User: What surface does this minibinder cover? The target is a T9SS type A sorting domain-containing protein from Bacteroidales.

Target sequence: MENQTTTSCFSVFPNPATNNIRIASPVRISKAHIVNTEGQIVKTMIVNDYNLEMNAKNLISGLYILQIYVSSELFIQRIIILN

Starting binder: SFRRNLEIARELVRKIIENNAPEEVIEMAIESIRSEVRIIRLFMKIHGPSEENERIIRELERLVEILERLLEEKRKQQ

Predicted structure:
Amino acid sequence: MENQTTTSCFSVFPNPATNNIRIASPVRISKAHIVNTEGQIVKTMIVNDYNLEMNAKNLISGLYILQIYVSSELFIQRIIILN
Amino acid sequence: SFRRNLEIARELVRKIIENNAPEEVIEMAIESIRSEVRIIRLFMKIHGPSEENERIIRELERLVEILERLLEEKRKQQ
Repeated sequence: MENQTTTSCFSVFPNPATNNIRIASPVRISKAHIVNTEGQIVKTMIVNDYNLEMNAKNLISGLYILQIYVSSELFIQRIIILN
Repeated sequence: SFRRNLEIARELVRKIIENNAPEEVIEMAIESIRSEVRIIRLFMKIHGPSEENERIIRELERLVEILERLLEEKRKQQ
């Protein structure tokens, strides 16, 4: 786990998050979603980059799922938003 | 840049204080900020030292100290 900035793992900062969520990836990200506990997509960003920042300012405090798309693969991460 | 992450961490600490966040949220925030410090240190090991990044690390560590005090205070009230 240590010294792992070059791994295939995604870096999501911070968690808990407030207004902004920064995502760093070892592979190019094509799209990211924030999904609420009811399965609804509440935020979408289409990108082509190793790093992205999503605005979560208007999201109600609670548990969300961050969906990160790279090529045809989907990775998920639980995130708590504190607003 | 890591300066943006410092700004984001400061906002997180402010929101934790303002919302009187529970212990679990404070603990998550501490780990999140400590993980960021480790990432910055690794970045400097690979790409060379930076006075700006060393200063950012010190600021992030100060935020952890604030959160650790808040966590200790909440535990005493339990």

Expert: Two binder helices lie across the target's strand residues F13, N20, R22, E53 and I80, the loop from P14 to N19, and L82. All structures and binding effects here are computed estimates that only experiments could confirm. Each mutant is compared with the template, the best design so far.

User: What about N5Q with I16Y? Binder N5 packs on target F13 and hydrogen-bonds to R22, while I16 grazes target L82.

Expert: Computed binding is about level, so the template stays. The binder shifts, with Q5 hydrogen-bonding to target R22 and N51 and Y16 making no lasting contact. Gains near target C9, S11 and F13 may offset losses at P16, T18 and N20.

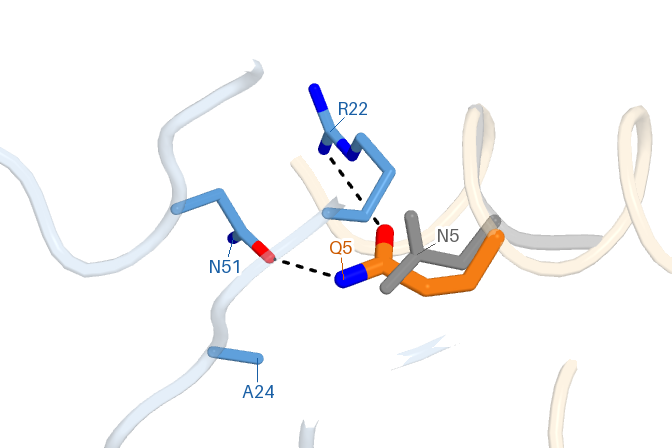
N5Q near target R22, A24 and N51, with the old binder laid onto the new pose; the old side chain is gray, the new one orange and target residues blue. These views use one predicted model apiece and draw its polar contacts as dashes; the description keeps to bonds found in a majority of the models.

User: And R4L with L42I? Binder R4 lies against target R22 and forms a salt bridge with E53; L42 has no stable contact.

Expert: This mutant comes out behind in the prediction. L4 still touches target R22, and I42 stays out of the interface. Losing the salt bridge is a likely cause, though the substitutions are not separated.

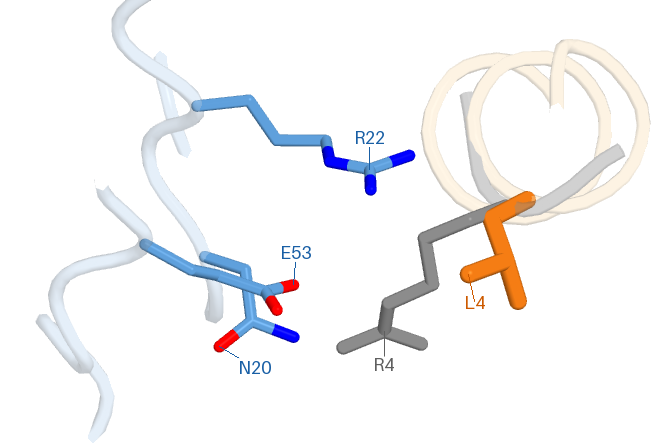
R4L with target N20, R22 and E53.

User: How do M28P and E36F fare together? Binder M28 rests on target N15, P16 and I80, and E36 on F13.

Expert: The mutant is less likely to bind, by the model, and has no reliable placement. Proline may disrupt the second helix, but F36 could also contribute.

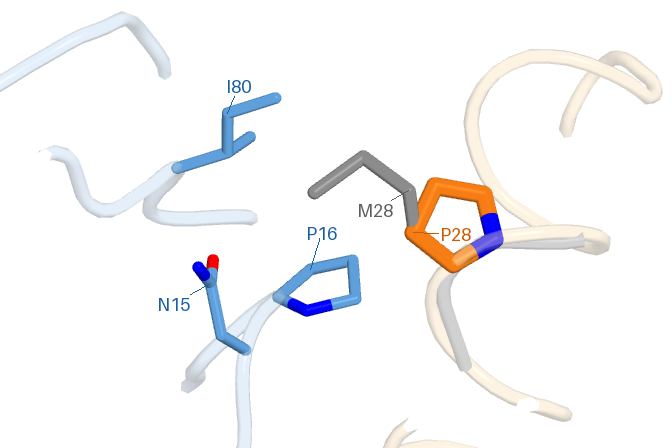
M28P laid onto the earlier design's pose, with target N15, P16 and I80.

User: What if R4W alone replaces the arginine that meets target R22 and E53?

Expert: Computed binding goes down, and the binder's position becomes uncertain. Tryptophan is bulky and cannot form the salt bridge, either of which could matter.

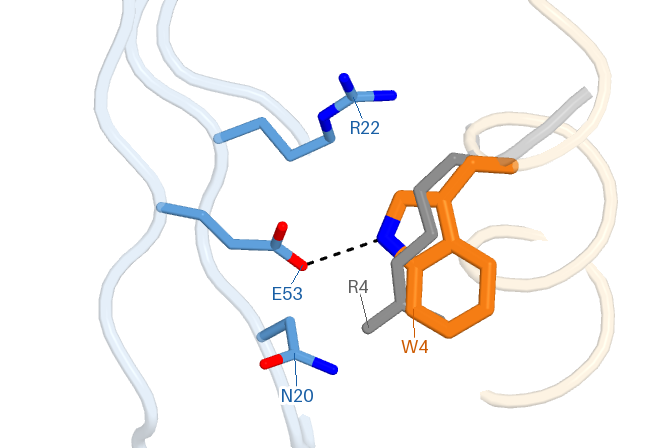
R4W with target N20, R22 and E53.

User: Suppose R4E is combined with L12F, where the binder's leucine sits on target P14, P16 and T18.

Expert: That is far inferior by the score, with no trustworthy pose. E4 could repel target E53 and F12 could crowd the loop, but their effects cannot be told apart.

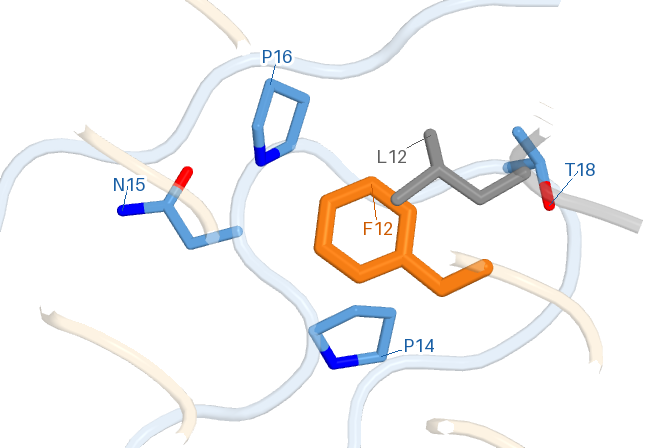
L12F with target P14, N15, P16 and T18.

User: What does N19K do? Binder N19 touches target L82.

Expert: It comes out ahead in the prediction and becomes the template. K19 keeps the L82 contact and adds a hydrogen bond to the backbone of target N83. Lysine's longer reach probably allows both.

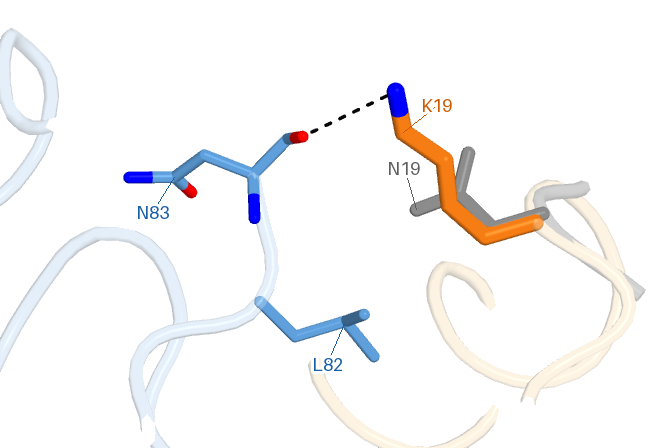
N19K with target L82 and N83.

User: How about N5E, at the asparagine that meets target F13 and R22?

Expert: Computed binding goes down. E5 keeps F13 and forms a salt bridge with target R22, but binder S1 loses its backbone hydrogen bond to R22, and binder R4 now has that positive charge close by. The rearrangement may cost more than the new pair gives.

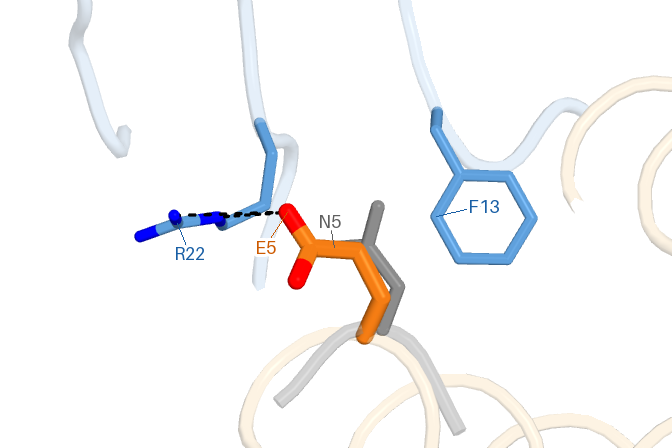
N5E with target F13 and R22.

User: And N5Y, at that same contact with target F13 and R22?

Expert: By the model, it is less likely to bind. Y5 lies against both residues, but the hydrogen bonds from binder positions 1 and 5 to R22 disappear. Packing seems a poor replacement for them.

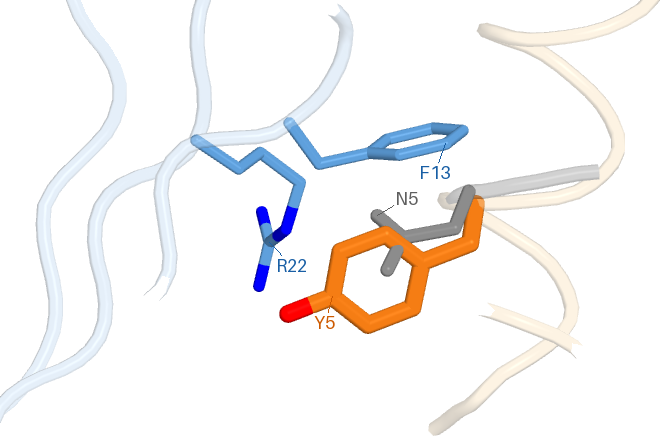
N5Y with target F13 and R22.

User: What about A21W with M28W? Binder A21, in a loop, brushes target L82, and M28 covers N15, P16 and I80.

Expert: The pair comes out far behind in the prediction. W21 rests on target L82 and W28 retains only I80. The binder moves, pulling K15 off target T18 and L82, and K19 off L82. The two large rings together probably prevent the original fit.

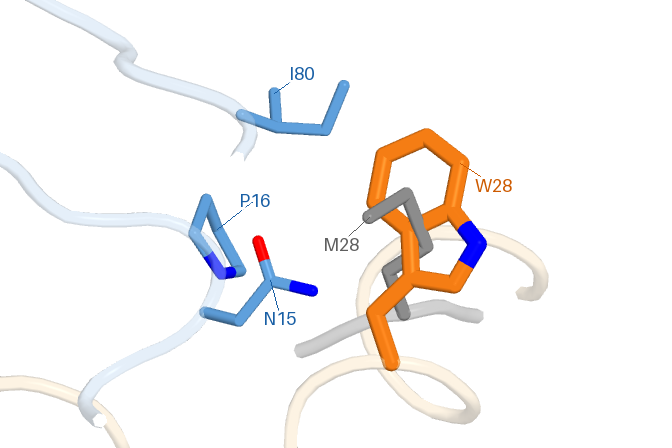
M28W with target N15, P16 and I80.

User: And R4M with I8V? R4 meets target R22 and E53, and binder I8 touches F13, P14 and R22.

Expert: Computed binding goes down sharply. V8 keeps those neighbours and M4 touches target R22, but the salt bridge and binder S1's hydrogen bond are gone. The lost charge and a smaller side chain at position 8 may both contribute.

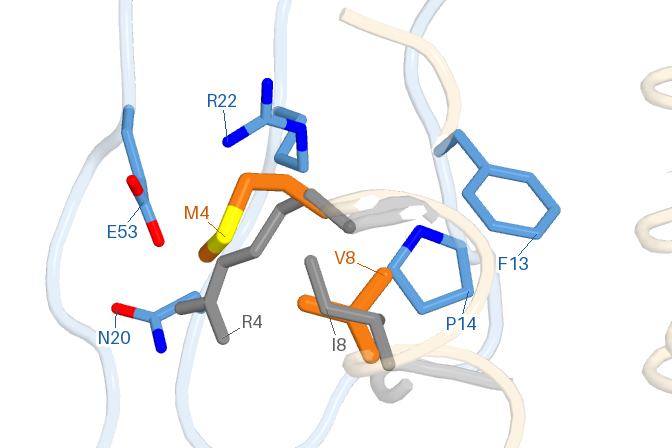
I8V and R4M with target F13, P14, N20, R22 and E53.

User: What happens with F2Y? Binder F2 has no regular contact with the target.

Expert: The mutant is superior by the score, so Y2 joins K19 in the template. Tyrosine makes no lasting contact either, leaving the gain unexplained by the interface.

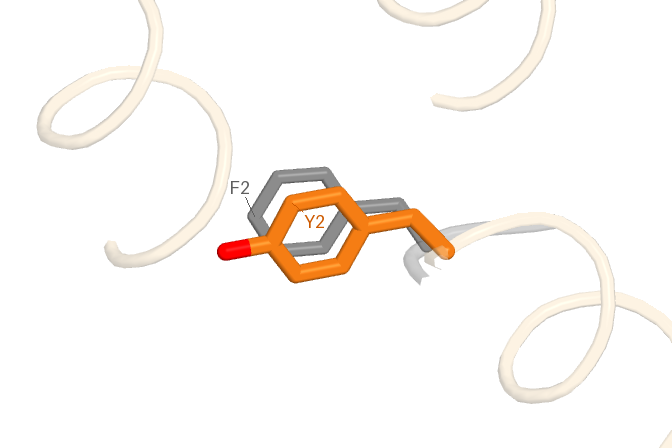
F2Y, with no target residue near enough to draw.

User: On this template, how does N5E do? N5 still meets target F13 and hydrogen-bonds to R22.

Expert: Again it comes out behind in the prediction. The salt bridge to target R22 forms, binder S1 loses its hydrogen bond, and binder R4 sits near R22's like charge. The repeat suggests that a neutral amide suits this spot better.

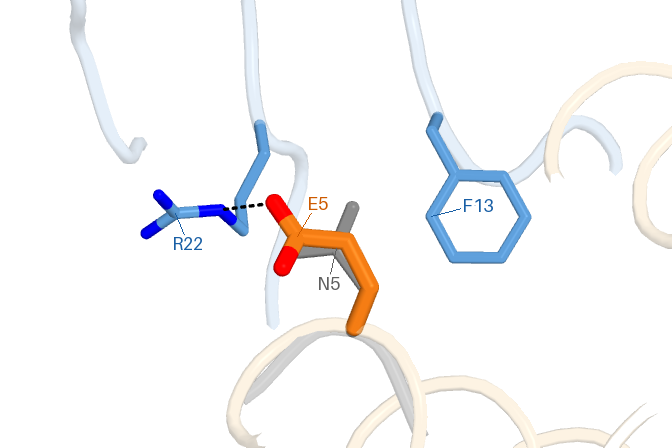
N5E with target F13 and R22.

User: What about E36R, where the binder's glutamate leans on target F13?

Expert: It is inferior by the score. R36 keeps F13 and hydrogen-bonds to target S11, but binder S1 and N5 both lose their hydrogen bonds to target R22. That disturbance may outweigh the local gain.

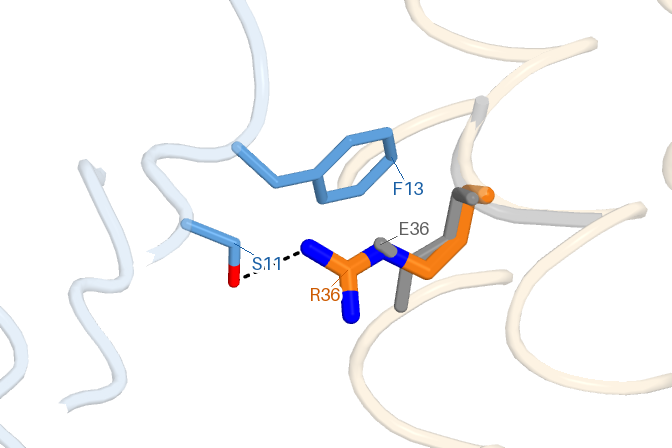
E36R with target S11 and F13.

User: And V25I? Binder V25 sits against target P16.

Expert: Computed binding goes up, and I25 enters the template. It makes only light contact with target P16, I80 and L82. The extra carbon may extend its reach over this nonpolar patch, though such faint contacts are weak evidence.

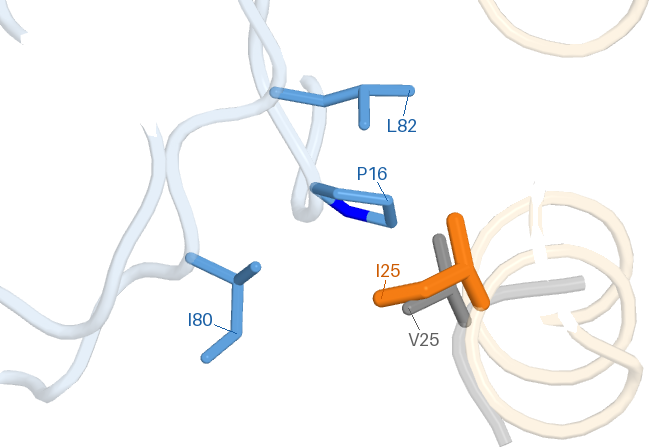
V25I with target P16, I80 and L82.

User: How do I8L and L42N fare? Binder I8 now touches target P14, N20 and R22, while L42 has no steady partner.

Expert: This mutant is more likely to bind, by the model, and both substitutions carry forward. L8 touches target P14 and R22, and N42 remains off the interface. Binder L12 loses target P14 and M28 loses N15, so the contacts do not explain the gain, and neither substitution can take sole credit.

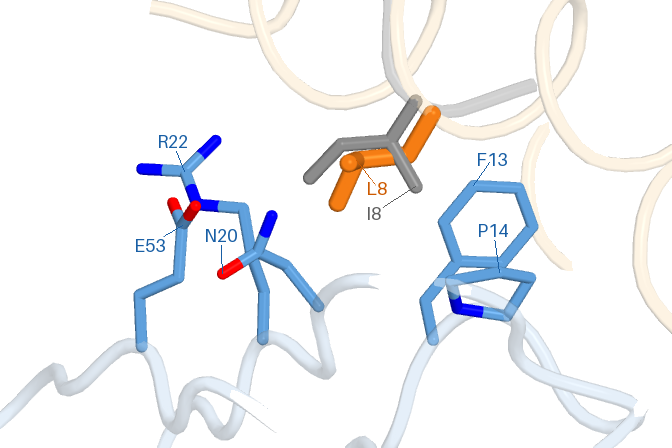
I8L with target F13, P14, N20, R22 and E53.

User: What does L12H do? Binder L12 rests on target P16 and T18.

Expert: It comes out far behind in the prediction. H12 hydrogen-bonds to target T18 and the P16 backbone and also touches A17 and L82, while binder K19 stops packing on N83. Burying a polar ring here may cost more than those bonds return.

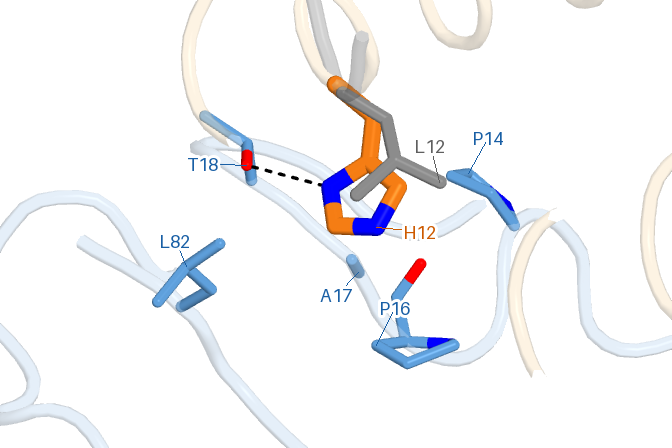
L12H with target P14, P16, A17, T18 and L82.

User: And A9G, where the binder's alanine touches target F13?

Expert: Computed binding is essentially unchanged, and the template keeps A9. G9 only skims target F13, while binder L8 gains contact with N20. The methyl group seems to contribute little.

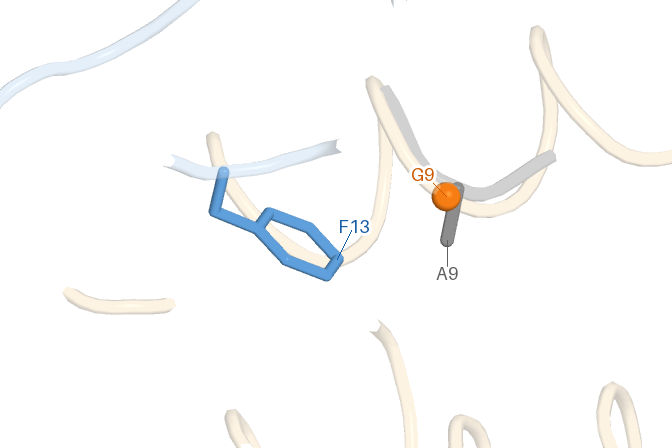
A9G with target F13.

User: What about S32I? Binder S32 hydrogen-bonds to the backbone of target N15.

Expert: By the model, this mutant is much less likely to bind. I32 touches target M1 and F13 but cannot make that hydrogen bond, and binder I33 loses F13. A small hydroxyl side chain probably fits this backbone better than a branched hydrocarbon.

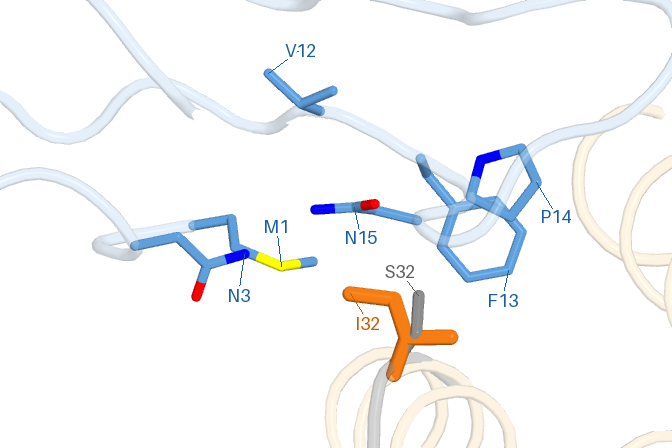
S32I with target M1, N3, V12, F13, P14 and N15.

User: Which design is best overall?

Expert: The template carrying F2Y, I8L, N19K, V25I and L42N. It comes out far ahead of the start in the prediction, with a confidently modelled interface.

Final binder: SYRRNLELARELVRKIIEKNAPEEIIEMAIESIRSEVRIIRNFMKIHGPSEENERIIRELERLVEILERLLEEKRKQQ

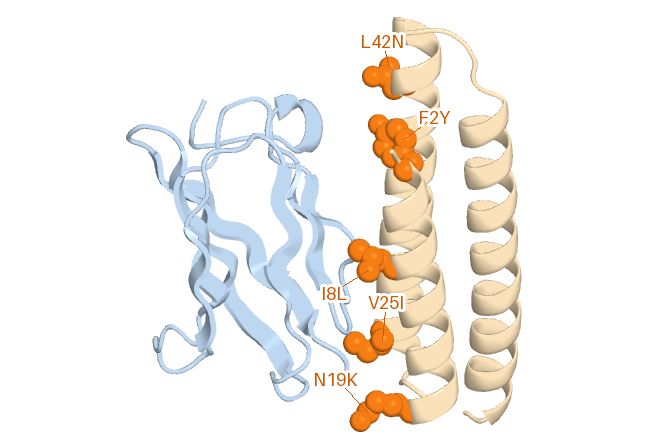
The whole final complex, with the target pale blue, the binder pale orange and side chains that differ from the start as orange spheres.

User: So what does this target want from a binder?

Expert: Around target R22 and E53, the predictions favor arginine at binder position 4 for the salt bridge, a neutral amide at 5, and an intact backbone hydrogen bond from S1. Over target P14, P16, T18 and I80, they favor moderately sized nonpolar side chains: L8, L12, I25 and M28. Binder A9, I33 and E36 surround target F13, and K15 spans T18 and L82. Two polar groups bind the target's backbone in the model, the small S32 at N15 and the long K19 at N83.

The predictions argue against removing the charge at 4, placing glutamate or tyrosine at 5, histidine at 12, isoleucine at 32 or arginine at 36. Phenylalanine at 12 and proline or tryptophan at 28 are also suspect, though each appears only alongside another substitution. A new contact is seldom favored when it displaces an existing hydrogen bond.